# Side-chain swaps in a nanobody against a TetR-family regulator

The target is a TetR-family transcriptional regulator from Actinomycetes.

Target sequence: MTVGKALHDDVTDAISAAFFEELAATGYGRLSVDAVAKRAGVGKAAIYRRWPSKQRMAVELTSSVAVSAIDAPDTGSLRGDVRQFLANARAALSHPLALAIIPDLLAEARRNVELAEALLSSVRDPRRASSGDMVARAIERGELPADTDVELCLDFLAGPLYWRLTAINSEPAPDYLDRLTDKIVAAFRA

Starting nanobody, numbered sequentially rather than by an antibody scheme: QVQLQESGGGLVQAGGSLRLSCAASGTTISKYDSGWYRQAPGKEREFVATIFYSGRIIYADSVKGRFTISRDNAKNTVYLQMNSLKPEDTAVYYCAVFHLPSIFAFYWGQGTQVTVSS

Predicted complex (target, then binder):
């Protein structure tokens, strides 16, 4: 039974919200079906009718999350698009639970192939497709060569800010996004 | 198409209050998490408050005790009550709707200006 895909199934929606809130509070390793059930206001039986385990629940709920891509910026220039992309990403990462959930899911994905595939198909791939359109428009405008390495460009868009906020774990200087934009644009053209 | 429309901004003296509203269309906000973000002059957009699907609430440290987020499901609207306003609260305030694991998949409103004078 594929219950988690019904848009009007209020019980499945409640369980989904509770799962992600519990994930943010405890991390995947400590997440329990009992705690999810309590937060959702349902019995454990309602959860087990839908998913036979915590692992299956995590995979299917992660897969069912519709990623409405942050629309790739279209400002008319590569620099403008990169700057706006970074501003949007910074705003999203300013949410206090973003840095609790995202690194934890990435770490668990190294130990759980099904979760890794769910994250790729439901989150990463749609976001990279949208950003790829941004790079394609820059190529059409003549700002980048026709043989531009699009995959590497996308890595430069995502990597430095995420690294700063997670691994370095410090607030960037006020002009950081402007300086980063200049470096990224130069790298795209190289 | 999800559309979010903020209202209630304006000019207020320090110590004053404002109530922001965000009316949603194209989605039922009670099924999702909702929040407020702000962008001060010369700064990047930053988190202010979230109300989760469950009703659980979190605030940025800078606004705790002064701001209150709430939701009226019948009106498909989320609110931000801002009390004890300070000049550093001056910003464009944006409504957002999202799921936590796809926090990069935000729907944003147009923004409403809040200006707090000394």
């Amino acid at each position: 039974m594929t219950v988690g895909k019904a848009l009007h199934d209020d019980v499945t929606d409640a369980i989904s919200a509770a799962f992600f809130e519990e994930l943010a509070a405890t991390g995947y390793g400590r997440l329990s079906v009992d705690a999810v059930a309590k937060r959702a206001g349902v019995g454990k039986a309602a959860i087990y009718r839908r998913w036979p385990s915590k692992q299956r629940m995590a995979v299917e709920l992660t897969s069912s999350v519709a990623v409405s891509a942050i629309d790739a910026p279209d400002t008319g220039s590569l620099r403008g698009d990169v700057r706006q992309f970074l501003a949007n990403a910074r705003a999203a990462l300013s949410h206090p639970l973003a840095l609790a959930i995202i690194p934890d899911l990435l770490a668990e994905a190294r130990r759980n192939v099904e979760l890794a595939e769910a994250l790729l198909s439901s989150v990463r791939d749609p976001r990279r497709a949208s950003s790829g359109d941004m790079v394609a428009r820059a190529i059409e405008r003549g700002e980048l060569p026709a043989d531009t390495d699009v995959e590497l460009c996308l890595d430069f868009l995502a990597g430095p800010l995420y690294w700063r906020l997670t691994a370095i774990n410090s607030e960037p200087a006020p002009d950081y996004l402007d300086r980063l934009t200049d470096k990224i644009v130069a790298a795209f053209r190289a | 198409q999800v559309q979010l429309q903020e209202s209630g901004g304006g000019l207020v003296q320090a110590g004053g209050s404002l109530r922001l509203s965000c009316a949603a269309s194209g989605t039922t906000i009670s099924k999702y998490d909702s929040g407020w973000y702000r962008q001060a002059p010369g700064k990047e957009r930053e988190f202010v408050a979230t109300i989760f699907y469950s009703g659980r609430i979190i605030y940025a440290d800078s606004v705790k005790g002064r701001f209150t987020i709430s939701r009226d499901n019948a009106k498909n609207t989320v609110y931000l009550q801002m009390n004890s306003l300070k000049p550093e609260d001056t910003a464009v305030y944006y409504c957002a709707v999202f799921h936590l694991p796809s926090i990069f998949a935000f729907y944003w409103g147009q923004g409403t200006q809040v200006t707090v004078s000394s």

All structures and effects on binding described here are computed predictions that no experiment has tested.

## R56→G and I58→S

The starting nanobody is the first template. In its CDR2, R56 lies near the like charge of target R39, and I58 rests on target L97. Swapping them for glycine and serine is predicted to be strongly deleterious, so the template stands. The mutant cannot be placed reliably on the target. Lost hydrophobic contact and a looser loop may outweigh any relief from repulsion.

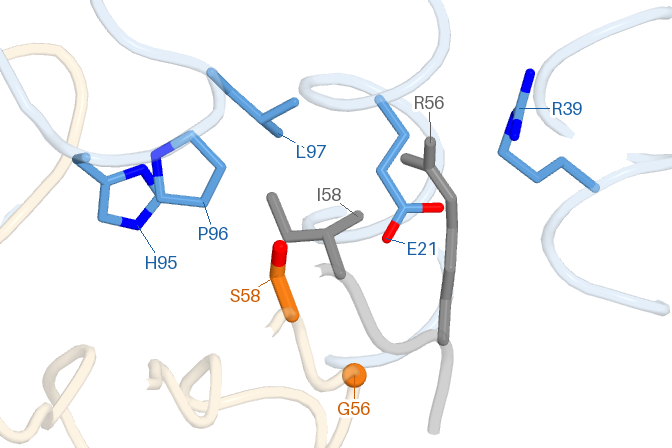
I58→S and R56→G near target R39 and L97, with old side chains gray, new ones orange and target residues blue. Only one of the repeated predictions is pictured each time, with dashes for its possible hydrogen bonds; the text counts only contacts that most of the models share.

## Y53→F and F104→Y

Y53 in CDR2 touches target D13, A14 and A17. F104 in CDR3 lies against target A92, L93, I102 and R127, with a backbone hydrogen bond to the last. Removing one hydroxyl and adding another is predicted to be neutral, and neither swap is kept. F53 retains only target D13, while Y104 meets target F85 and R127. Conserving both rings probably preserves enough packing.

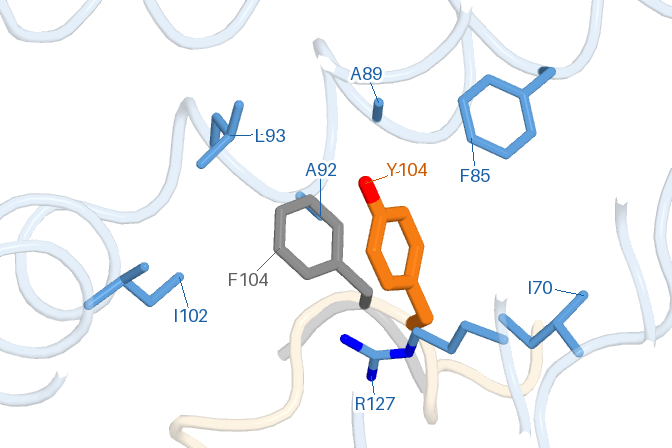
F104→Y among target F85, A92, L93, I102 and R127.

## L100→F, P101→Q and F104→H

These CDR3 residues all make nonpolar contacts: L100 with target F20, L97 and I101, P101 with target F20, and F104 with the patch around target A92. The triple swap is predicted to be strongly deleterious and is discarded. No dependable binding geometry emerges. Crowding at 100, loss of proline's rigidity or added polarity could each contribute.

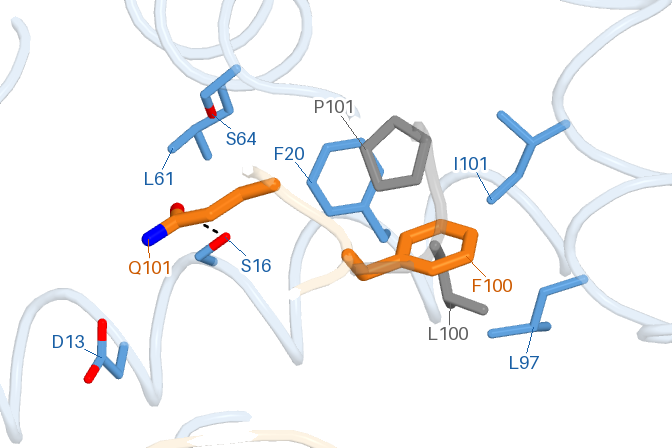
L100→F and P101→Q beside target F20, L97 and I101.

## F104→L

Leucine replaces the CDR3 ring that contacts target A92, L93, I102 and R127. The predicted effect is neutral, and the template keeps F104. L104 still reaches target L93 and R127 and preserves the backbone hydrogen bond. Elsewhere, binder Y107 gains a hydrogen bond to the backbone of target A69, while binder S54 loses its bond to target E21. An aliphatic side chain apparently can stand in for the ring.

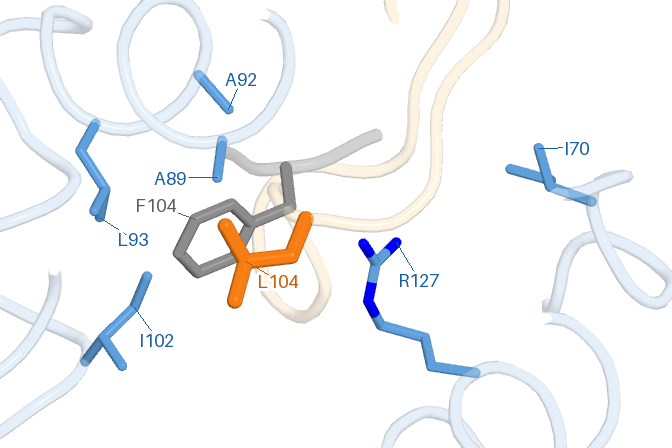
F104→L with target A92, L93, I102 and R127.

## K31→P and F98→D

K31 in CDR1 forms a salt bridge with target D13, and F98 in CDR3 leans on target H95. Together the swaps are predicted to be highly deleterious, and both are dropped. The modeled complex is too uncertain to interpret. Proline cannot form the salt bridge, and aspartate puts a charge where a ring was; either might be responsible.

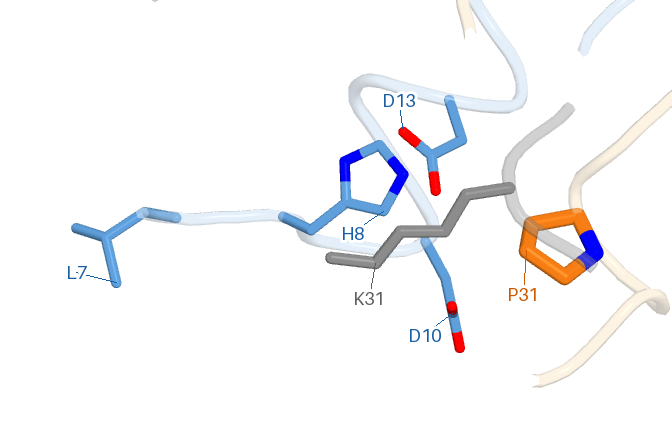
K31→P near target D10 and D13.

## Y53→R and S54→T

In CDR2, Y53 lies across target D13, A14 and A17, and S54 hydrogen-bonds to target E21. This pair is predicted to be beneficial, and the mutant becomes the template. R53 forms a salt bridge with target D13 and a hydrogen bond with target S16, whereas T54 only grazes the surface. Charge complementarity is a plausible source of the gain, although neither swap is tested alone.

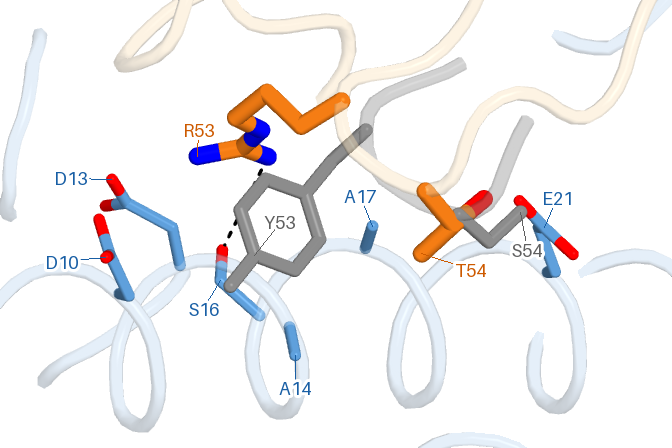
Y53→R and S54→T facing target D13, S16, A17 and E21.

## F98→L and F104→N

The template's CDR3 sets F98 against target H95 and F104 against target R127. Replacing both rings is predicted to be deleterious, so they stay. L98 has no stable partner, and N104 merely brushes target I70, A92 and R127. The nanobody shifts, and its L100 leaves target H95 and I101. The smaller side chains probably give the loop too little support.

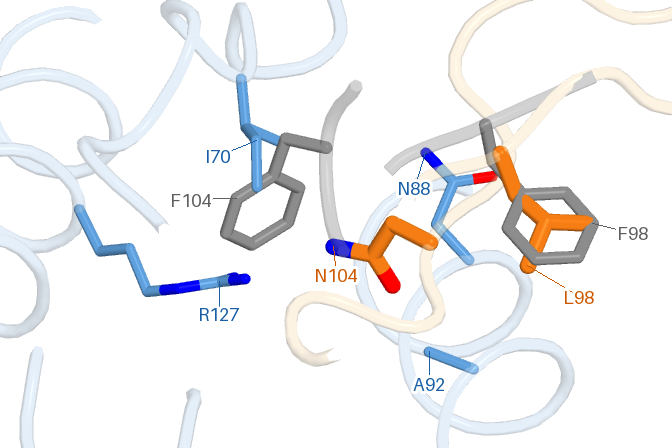
F104→N and F98→L, with the old binder overlaid on the new pose and target I70, A92 and R127 drawn.

## D33→H

D33 in CDR1 has no persistent contact with the target. Histidine here is predicted to be deleterious and is not retained. H33 scarcely reaches target A17, yet the binder moves: its R53 gains a salt bridge to target D10, while its H99 loses target V65 and its L100 loses target H95 and I101. A residue without contacts of its own may thus help position neighboring loops.

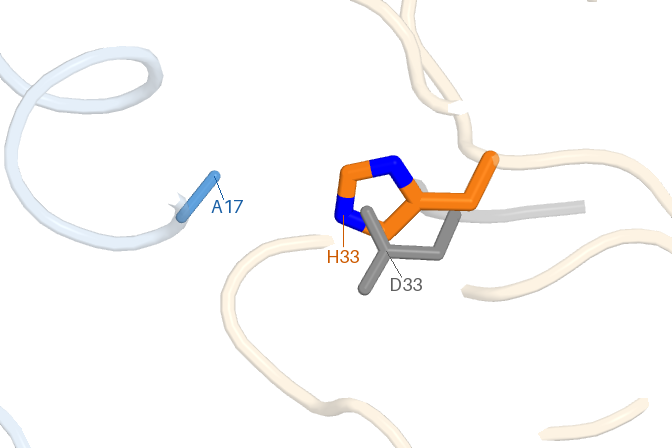
D33→H beside target A17.

## F52→T, R53→I and A105→G

In CDR2, F52 covers target E21 and L97, and R53 bonds to target D13 and S16. A105 in CDR3 skims target V65. The combination is predicted to be neutral, leaving the template unchanged. T52 hydrogen-bonds to target E21, and I53 and T54 settle on target A17. These gains seem to offset the loss of the salt bridge and of hydrogen bonds from binder F47 and T50 to target S94 and H95.

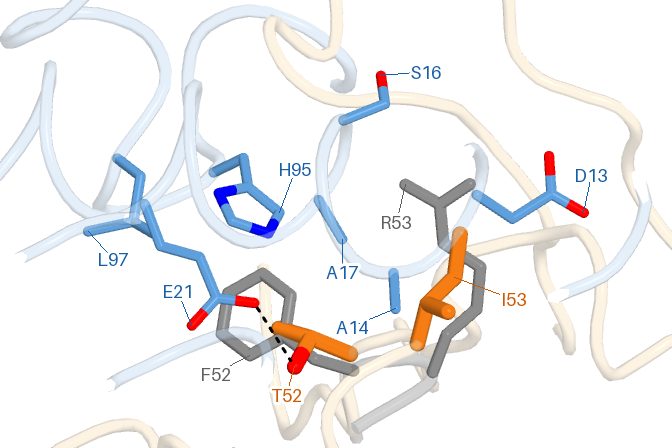
R53→I and F52→T near target D13, A17, E21 and L97.

## F98→E and P101→R

Charged residues replace two CDR3 side chains, F98 on target H95 and P101 on target F20. The mutant is predicted to be strongly deleterious and is set aside. R101 finds a salt bridge with target D13, but E98 has no lasting contact, and the binder is displaced, drawing its I58 off target L97. One new ion pair apparently cannot repay the disturbed packing.

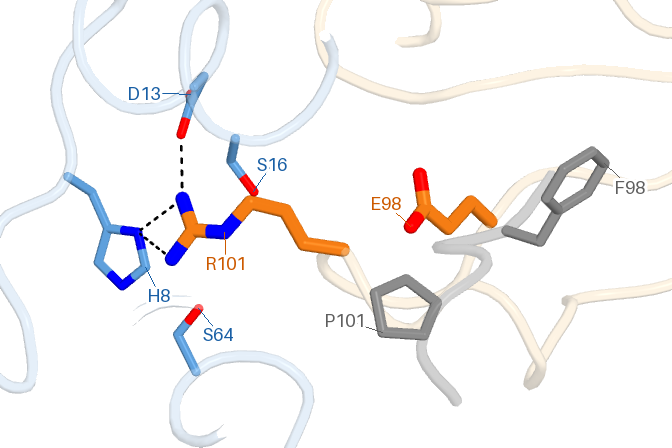
P101→R and F98→E, with the old binder superposed on the new pose and target D13 and S16 drawn.

## F52→D and I58→V

Both CDR2 residues touch target L97, and F52 also lies against target E21. The prediction is a severely deleterious effect, and the template holds. No trustworthy pose is found. Aspartate would bring a negative charge close to target E21, and both swaps remove nonpolar surface, which offers two possible explanations.

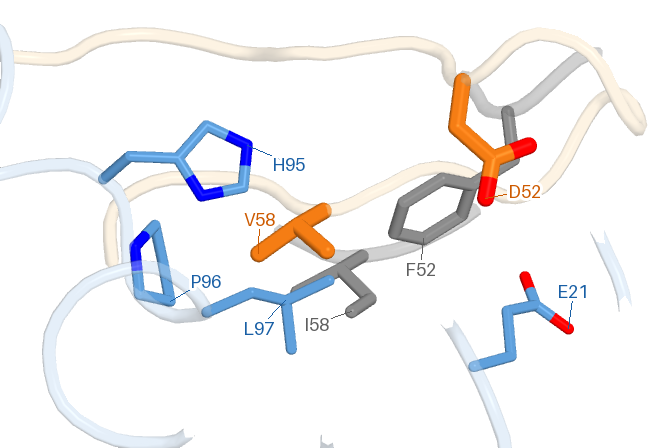
F52→D and I58→V near target E21 and L97.

## F52→W

This swap enlarges the CDR2 ring that spans target E21 and L97. It is predicted to be deleterious, and phenylalanine remains. W52 keeps both partners and adds target A17 and F20, but binder T50 loses its hydrogen bond to target H95, and binder L100 loses target I101. The indole seems to gain its contacts at its neighbors' expense.

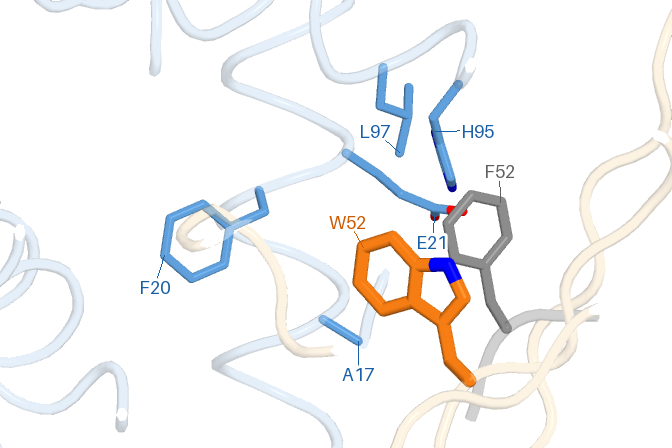
F52→W against target A17, F20, E21 and L97.

## H99→Q

H99 in CDR3 sits against target V65. Glutamine is predicted to be beneficial and enters the template. Q99 makes only glancing contact with target A66, while binder F104 gains target I70 and binder L100 loses target H95. The loop may settle more comfortably, but the contacts do not clearly explain the gain.

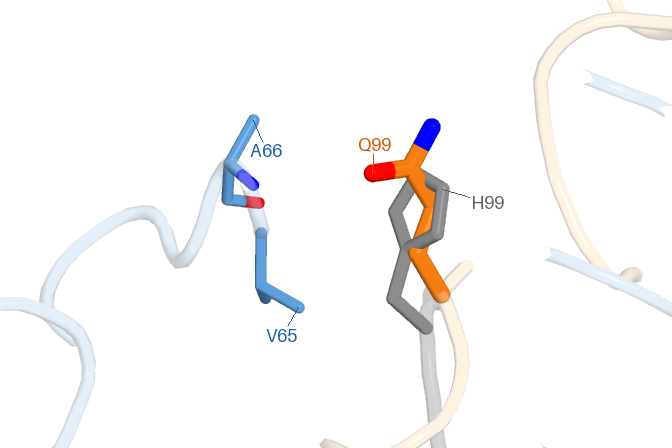
H99→Q beside target V65 and A66.

## Y32→L, I103→F and F104→Y

Y32 in CDR1 has no regular partner. In CDR3, I103 touches target H95 and A98, and F104 touches target I70, A89, A92 and R127. The three swaps are jointly predicted to be beneficial, and all are carried forward. L32 still makes no stable contact. F103 extends to target L97, while Y104 keeps the earlier contacts and adds target N88 and a hydrogen bond to target R127. Fuller packing and the polar bond probably help, though no single swap can be credited.

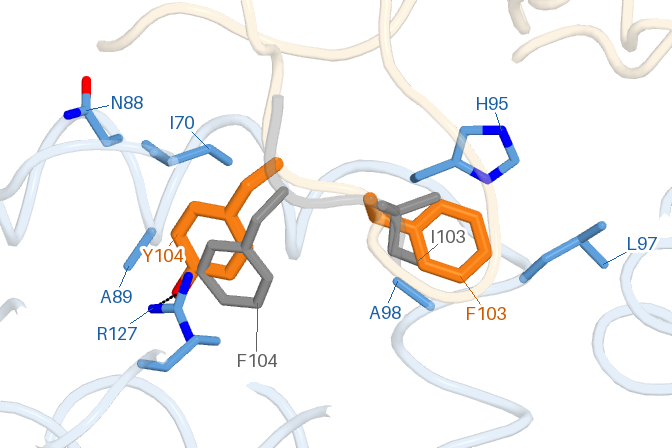
F104→Y and I103→F among target I70, N88, H95, L97 and R127.

## P101→L, Y104→G and F106→V

Within CDR3, P101 meets target F20 and V65, Y104 occupies the site between target I70 and R127, and F106 rests on target S68 and I70. This mutant is predicted to be strongly deleterious and goes no further. L101 adds target L105, but G104 hardly reaches target A92, and V106 has no firm contact. The binder slides, pulling its F103 off target H95 and L97. Removing two aromatic anchors is the likely cause.

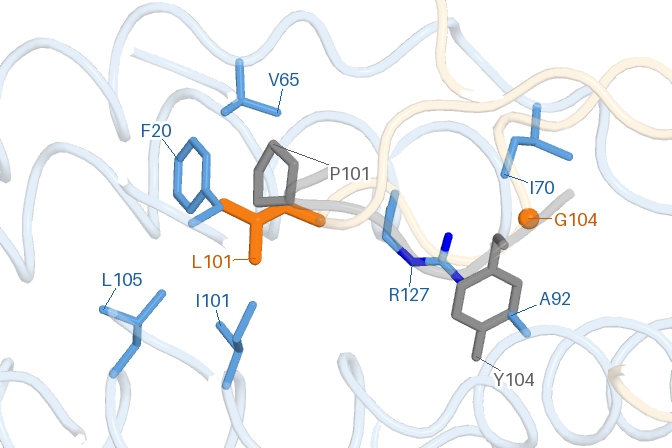
P101→L and Y104→G with target F20, V65, A92, L105 and R127.

## F52→L, T54→I and R56→Y

In the current CDR2, F52 contacts target E21 and L97, T54 hydrogen-bonds to target E21, and R56 forms a salt bridge with target E22 despite lying against target R39. The swaps are predicted to be deleterious, and none is adopted. L52 and Y56 touch target E21, and I54 touches target A17. Simple packing appears to be a poor exchange for two polar interactions and the ring's reach to target L97.

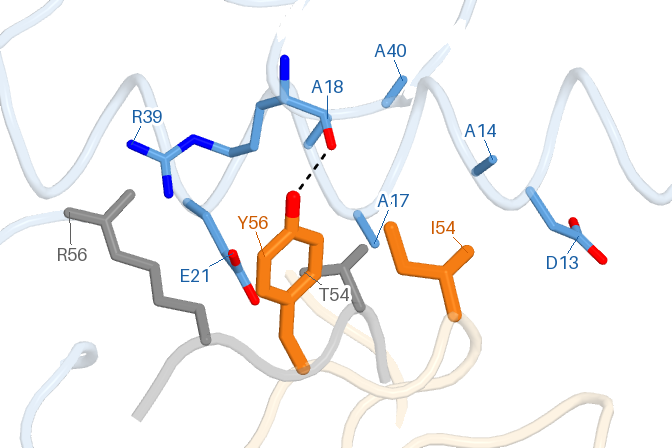
T54→I and R56→Y near target A17, E21 and R39.

## F52→T

Threonine now replaces the CDR2 ring on target E21 and L97 with no accompanying swaps. On its own it is predicted to be deleterious, so F52 stays. T52 only skims target E21, while binder L100 loses target F20 and binder F106 loses target I70. Threonine is probably too short to fill the site; the earlier neutral result may reflect the companion swaps or the different template.

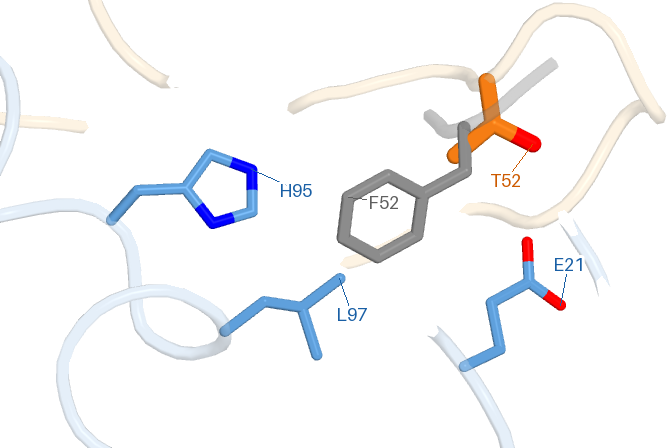
F52→T beside target E21, H95 and L97.

## R53→Y, T54→R and Y104→Q

In CDR2, R53 now rests on target A17, and T54 hydrogen-bonds to target E21. Y104 in CDR3 contacts target I70, N88, A89, A92 and R127. A strongly deleterious effect is predicted, and the template is retained. Y53 makes only faint contacts, and R54 bonds to the backbone of target R39 instead of to E21. Q104 still hydrogen-bonds to target R127 but lacks the ring's packing. That bond alone may be insufficient, although the CDR2 swaps could share the cost.

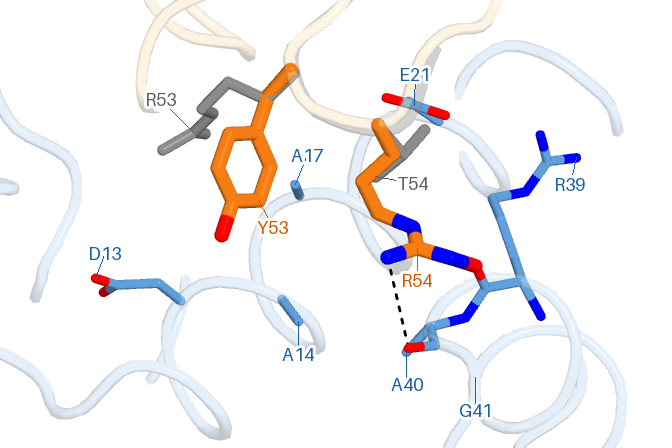
T54→R and R53→Y facing target D13, A17, E21 and R39.

## The resulting nanobody

The best design carries Y32→L, Y53→R, S54→T, H99→Q, I103→F and F104→Y. Relative to the start, the set is predicted to be strongly beneficial, and the interface is modeled with confidence.

Final sequence: QVQLQESGGGLVQAGGSLRLSCAASGTTISKLDSGWYRQAPGKEREFVATIFRTGRIIYADSVKGRFTISRDNAKNTVYLQMNSLKPEDTAVYYCAVFQLPSFYAFYWGQGTQVTVSS

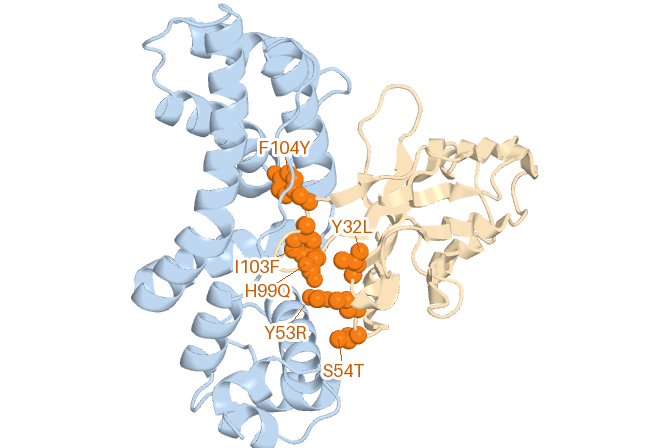
The whole final complex, with the target pale blue, the binder pale orange and side chains that differ from the start as orange spheres.

## What the target wants from a binder

The predictions favor a CDR3 rich in large, mostly nonpolar side chains. L100 and P101 cover target F20, F103 covers target H95, L97 and A98, and F106 covers target S68 and I70. Position 104 appears to need hydrophobic bulk: leucine matches phenylalanine, and tyrosine can add a hydrogen bond to target R127. Every mutant with glycine, asparagine, glutamine or histidine there fares worse, though always alongside other swaps.

In CDR2, the models prefer phenylalanine at 52, where both a larger and a smaller residue are deleterious as single swaps. They also favor keeping I58 on target L97, with polar or basic residues at 53, 54 and 56 facing the acid-bearing stretch from target D13 to E22. Binder T50 hydrogen-bonds to target H95. The framework contributes too, with E44 paired to target R83, F47 on target S94 to P96, and W108 on target A91.

The predictions caution against stripping rings from CDR3, placing acids at 52 or 98, and gaining a salt bridge at the cost of established packing. Residues with little direct contact also matter, with aspartate favored over histidine at 33, and glutamine over histidine at 99.